User: The target is a bacterial PTS EIIB type-2 domain-containing protein.

Target sequence: MKVSKIMCACGSGLGSSLMVEMNIQDVLKKMGIEGISVSHSTTSDVKPGAADLFVVGRDLADFIKDVPEEQIIVLQNIIDKNELEEKLREKNIEA

Starting minibinder: NNLSRRDYQLIDSIEKLMKWLRKHKDEGTELVRDTFDIAYELASQLPKKVARRYKRKLDRIAQ

Backbone model:
Amino acid sequence: MKVSKIMCACGSGLGSSLMVEMNIQDVLKKMGIEGISVSHSTTSDVKPGAADLFVVGRDLADFIKDVPEEQIIVLQNIIDKNELEEKLREKNIEA
Amino acid sequence: NNLSRRDYQLIDSIEKLMKWLRKHKDEGTELVRDTFDIAYELASQLPKKVARRYKRKLDRIAQ
């Protein structure tokens, strides 16, 4: 899928969202992918069209109803970079 | 040693947050405060001796 912008969010706050953003940037670098904007956000910013891909903690999964499932990654464990890498690779991301 | 796979994941996350905090701690933003809060929360999930060590490091940054 073609991705220009990734947005991440957690119900536990902006600090947790920042942590997930840092992990996304590390994984994209490892995958050799450049040119993707990654931002952390609040729960209220997770809306259709706000990004091409949304990476959210499990605590927000039930609150995201209007975004197509193919544009959502739900992390069961937000500190697990291996889970994140696996799920990002499954999307076949192109910048 | 007695550290679990989850403990190493916690430590990795705390180390990244501390690196970011060292650069941004004086910005006086809600993001900085929230980032300190999550770092302390993650540290609290580690075994007691390791948790105390990371909390002292965080205290030093927060000065």

All structures and binding effects discussed here are computed, not measured.

Does the W20A swap weaken the binder's hold on the target?

Advisor: Yes, predicted binding is far weaker. W20, on the binder's first helix, rests against target L18 and M22. With alanine there, the candidate has no reliable bound position, probably because a methyl group cannot cover the hydrophobic surface that the large ring does.

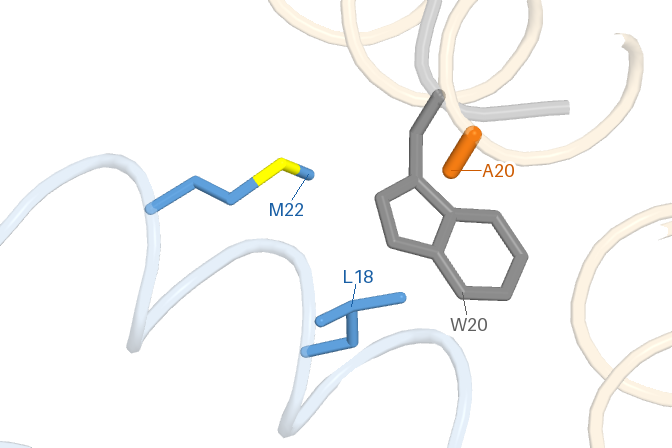
W20A, with the old side chain in gray, the new one in orange, and target L18 and M22 in blue. Here and below, any dashes link polar atoms that lie close in one sampled model; only those that persist from model to model count as bonds in the text.

User: Is the binder worse after K16Y than the running best?

Advisor: Yes, it is predicted to bind far worse. K16, on the first helix, touches target M22 and forms a salt bridge with target D26, though it also lies near the target's positive K81. Tyrosine leaves the docking uncertain, which suggests that the salt bridge matters more than relieving that repulsion.

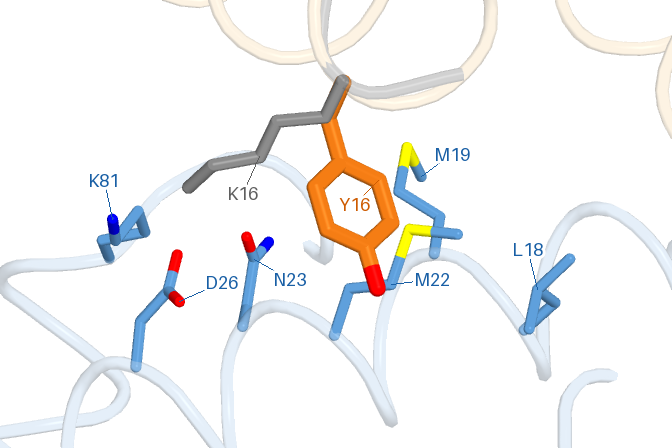
K16Y laid onto the earlier design's pose, with target M22, D26 and K81 among the residues drawn.

User: In the model, does L10F tighten or loosen the complex?

Advisor: It loosens the modelled complex. Leucine and phenylalanine at this first-helix position both lean on target I79, so the contacts alone don't explain the loss.

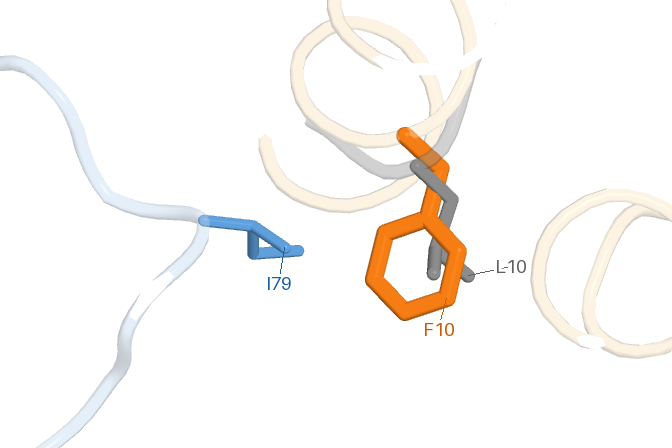
L10F beside target I79.

User: Can you tell me whether Q9E makes a weaker binder?

Advisor: Yes, this candidate is predicted to be weaker. Q9, on the first helix, only grazes I79 and D80 in a target loop. Glutamate puts a negative charge near that aspartate, and the two likely repel.

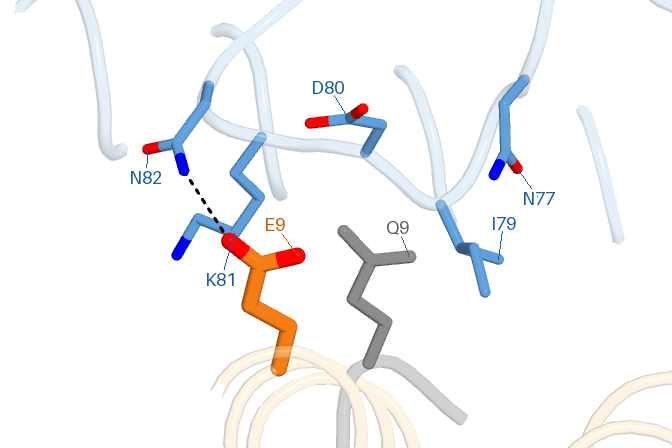
Q9E with target N77, I79, D80, K81 and N82.

User: Does T35Y leave the binder worse than the running best?

Advisor: Yes, far worse in the prediction. T35, on the second helix, just brushes target G15 and L18, and the tyrosine candidate cannot be placed with confidence. There may be too little room for a ring, since a light contact need not mean an empty pocket.

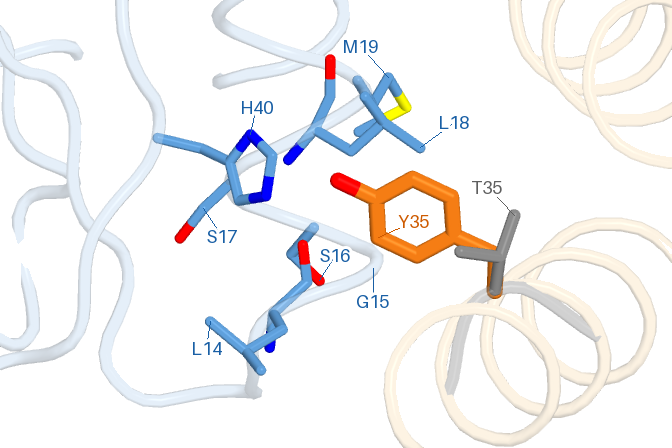
T35Y overlaid on the earlier design's pose, with target L14 through M19 and H40.

User: Does W20R make the computed complex tighter or looser?

Advisor: The computed complex is much looser. Tryptophan's contacts with target L18 and M22 give way to no dependable arrangement. Arginine is long but charged, so alongside the alanine result, this suggests the patch needs a broad hydrophobic partner.

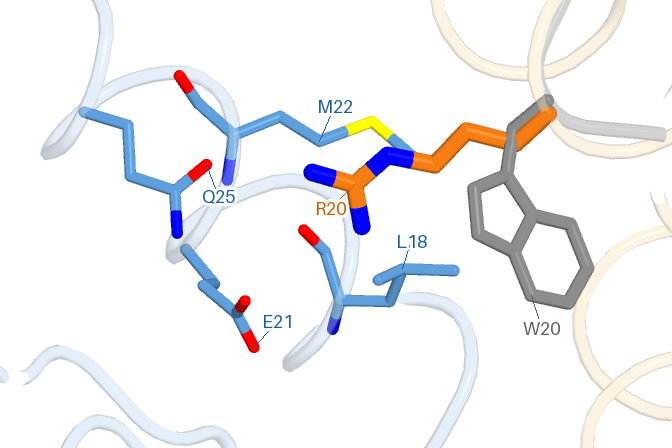
W20R laid onto the earlier design's pose, with target L18, E21, M22 and Q25.

User: Would Q9M weaken binding?

Advisor: No, predicted binding is in fact stronger, and this candidate becomes the running best. Where glutamine hardly reaches target I79 and D80, methionine settles against both. Its flexible, nonpolar chain plausibly covers the isoleucine without the repulsion that glutamate brings.

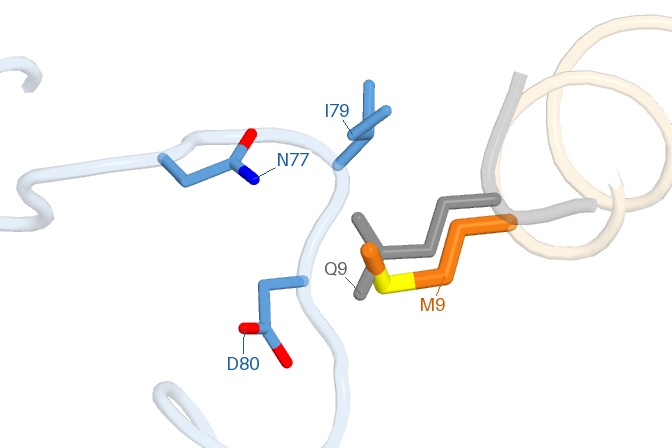
Q9M with target N77, I79 and D80.

User: With M9 kept, is the binder worse after L31D?

Advisor: Yes, it is expected to bind far worse. L31, on the second helix, nestles against target L14 and L18, whereas the aspartate candidate finds no convincing fit. Burying a charge against these leucines is probably costly.

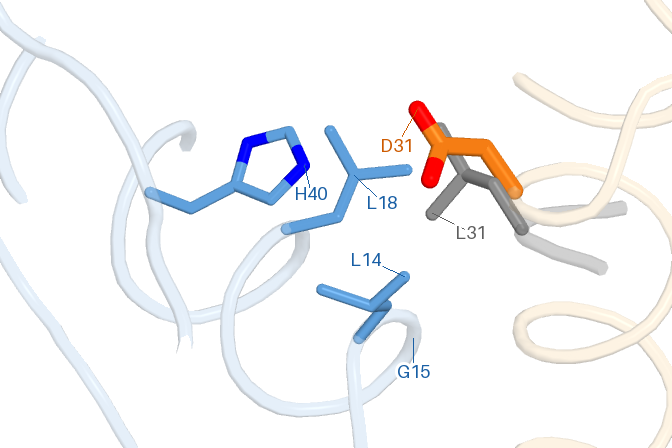
L31D with target L14, G15, L18 and H40.

User: In the model, does L42P tighten or loosen the complex?

Advisor: It greatly loosens the modelled complex. Binder L42 only skims target M19 and I79, yet proline leaves the binding mode unresolved. Proline lacks a backbone amide hydrogen and tends to kink helices, so the likely damage is to the binder's second helix itself.

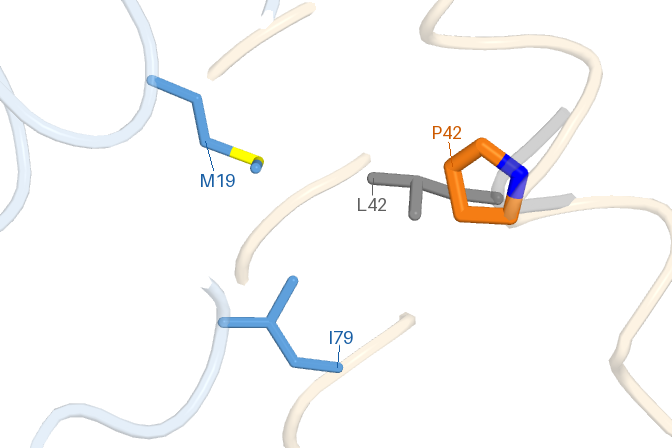
L42P overlaid on the earlier design's pose, with target M19 and I79.

User: I wonder whether I38L makes the binder weaker.

Advisor: It is actually predicted to be stronger, so L38 joins M9 in the running best. On the second helix, I38 meets only target G15, while leucine also reaches target S16 and M19. The side chains are the same size, so branching farther from the backbone seems to fit this surface better.

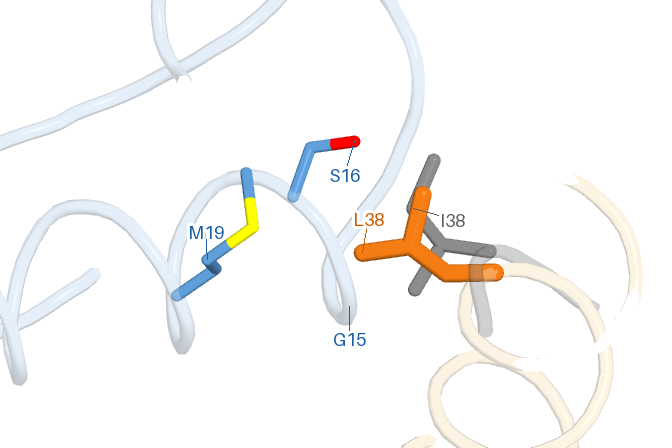
I38L with target G15, S16 and M19.

User: Is the binder worse after L17F than this running best?

Advisor: Yes, predicted binding is far worse. L17, on the first helix, sits against target M19. Phenylalanine keeps that contact and adds target M22, which binder K16 also picks up, but binder L38 loses touch with target M19. The ring may disturb how the two helices share that methionine.

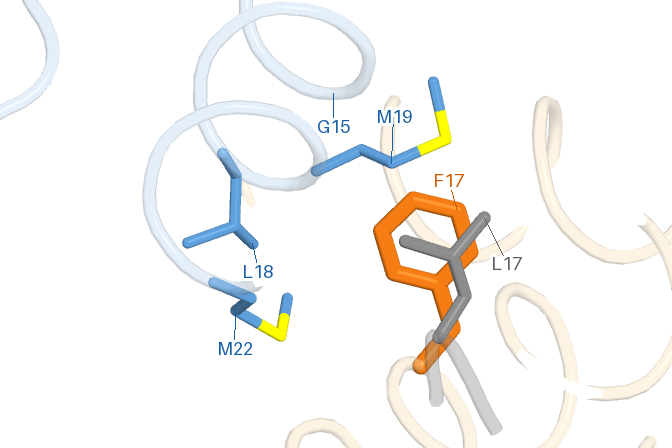
L17F with target G15, L18, M19 and M22.

User: Does M9I tighten or loosen the modelled complex?

Advisor: It loosens it greatly in the model. Isoleucine holds on to target I79 but gives up methionine's contact with target D80. Elsewhere, binder D34 gains a hydrogen bond to the backbone of target L14, apparently without compensating. The longer, unbranched methionine seems better able to lie along the loop.

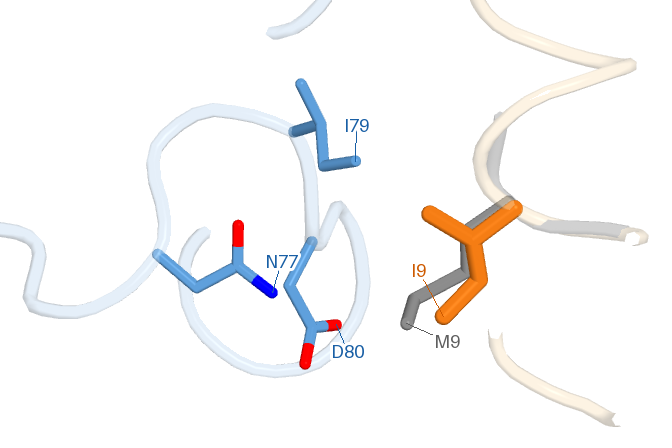
M9I with target N77, I79 and D80.

User: Does R5M give a weaker binder?

Advisor: No, the prediction is about equivalent, and the running best keeps R5. The arginine only brushes target N82, and methionine makes no lasting contact, so this position appears to contribute little.

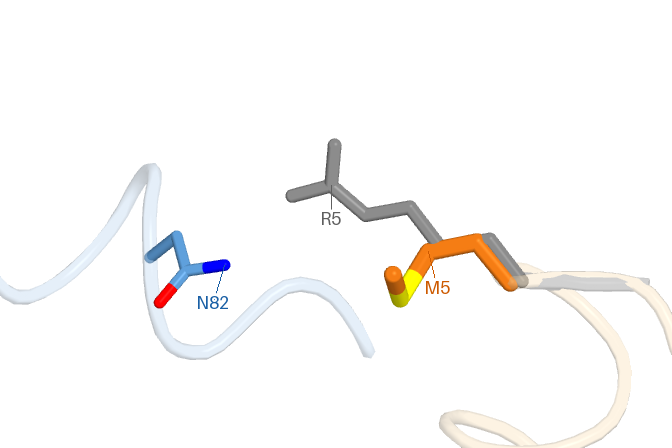
R5M near target N82.

User: Does the binder fall behind the running best after L38F?

Advisor: No, it is predicted to bind better, and F38 is carried forward with M9. The ring keeps leucine's contacts with target G15, S16 and M19 and extends to target I78. Binder K16 also gains contact with target M22, and binder D34 hydrogen-bonds to the backbone of target L14. With no side chain, the target's glycine may leave room for a flat ring.

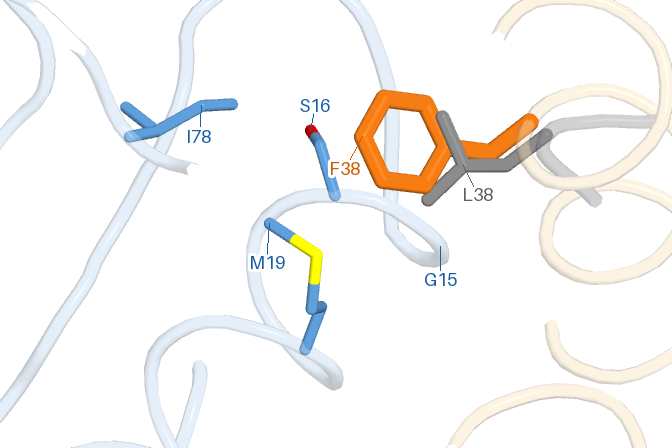
L38F with target G15, S16, M19 and I78.

User: Is the computed complex tighter or looser with F38Y?

Advisor: Neither; computed binding is about the same, and F38 stays. Tyrosine still covers target G15, S16 and M19, but the contact with target I78 goes, as does the bond from binder D34 to target L14. That suggests the ring matters more than either of those contacts.

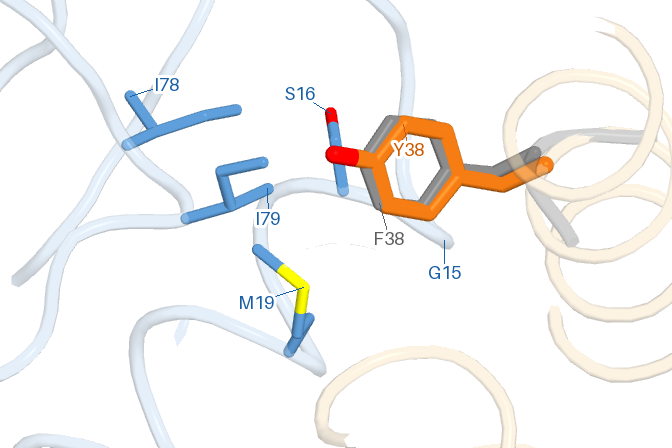
F38Y with target G15, S16, M19, I78 and I79.

User: Can you tell me if L58I weakens the binder?

Advisor: Its predicted binding is essentially unchanged, and the swap is not kept. Position 58 lies on the binder's third helix, where neither side chain steadily touches the target.

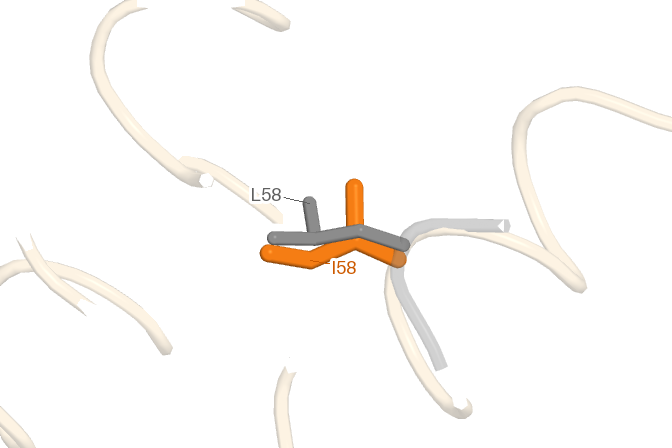
L58I, with no target residue close enough to be drawn.

User: With F38 now in place, is the binder worse after L17F than the running best?

Advisor: Yes, it is again predicted to be far worse. F17 touches target G15 as well as M19, binder R5 gains a salt bridge to target D80, and binder K16 gains a hydrogen bond to target N23. However, K16 leaves target M22, and binder D34 loses its bond to target L14. With either leucine or phenylalanine at binder position 38, a ring at 17 seems to unsettle the surrounding fit despite adding contacts.

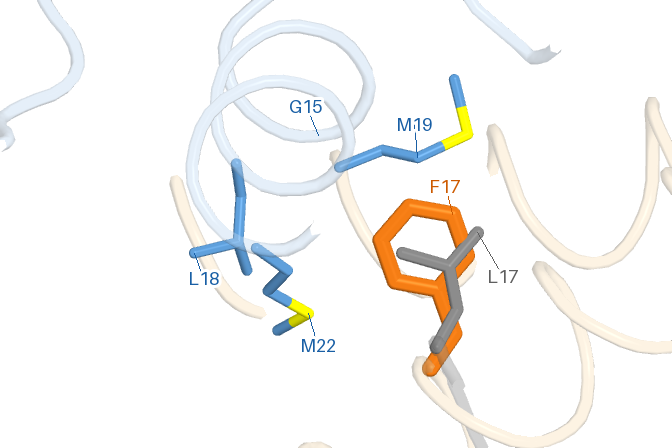
L17F in the F38 design, with target G15, L18, M19 and M22.

User: Which design is best overall?

Advisor: The one carrying Q9M and I38F, the latter reached by way of leucine. It is predicted to bind far better than the start, and its interface is modelled with confidence.

Final sequence: NNLSRRDYMLIDSIEKLMKWLRKHKDEGTELVRDTFDFAYELASQLPKKVARRYKRKLDRIAQ

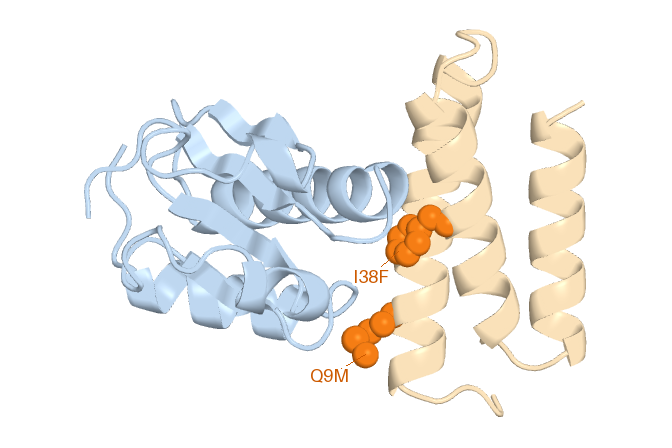
The whole final complex, with the target in pale blue, the binder in pale orange and the side chains that differ from the start as orange spheres.

User: What does this target want from a binder?

Advisor: The predictions favor closely fitted hydrophobic side chains over the target's helical surface from L14 to M22 and its loop around I79. On the binder's first helix, that means a long, flexible methionine at 9 and leucine at 10 against the loop, leucine at 17 against target M19, and tryptophan at 20 across target L18 and M22. A positive lysine at 16 pairs with target D26.

On the second helix, they favor leucine at 31 against target L14 and L18, and an aromatic ring at 38 over target G15, S16 and M19. Binder E30 and D34 also touch target L14, though no swap tests them.

The predictions argue against shrinking or charging binder position 20, trading the lysine at 16 for tyrosine, and putting an acid at 9 or 31. They also disfavor isoleucine at 9, proline at 42, and bulky rings at 10, 17 or 35.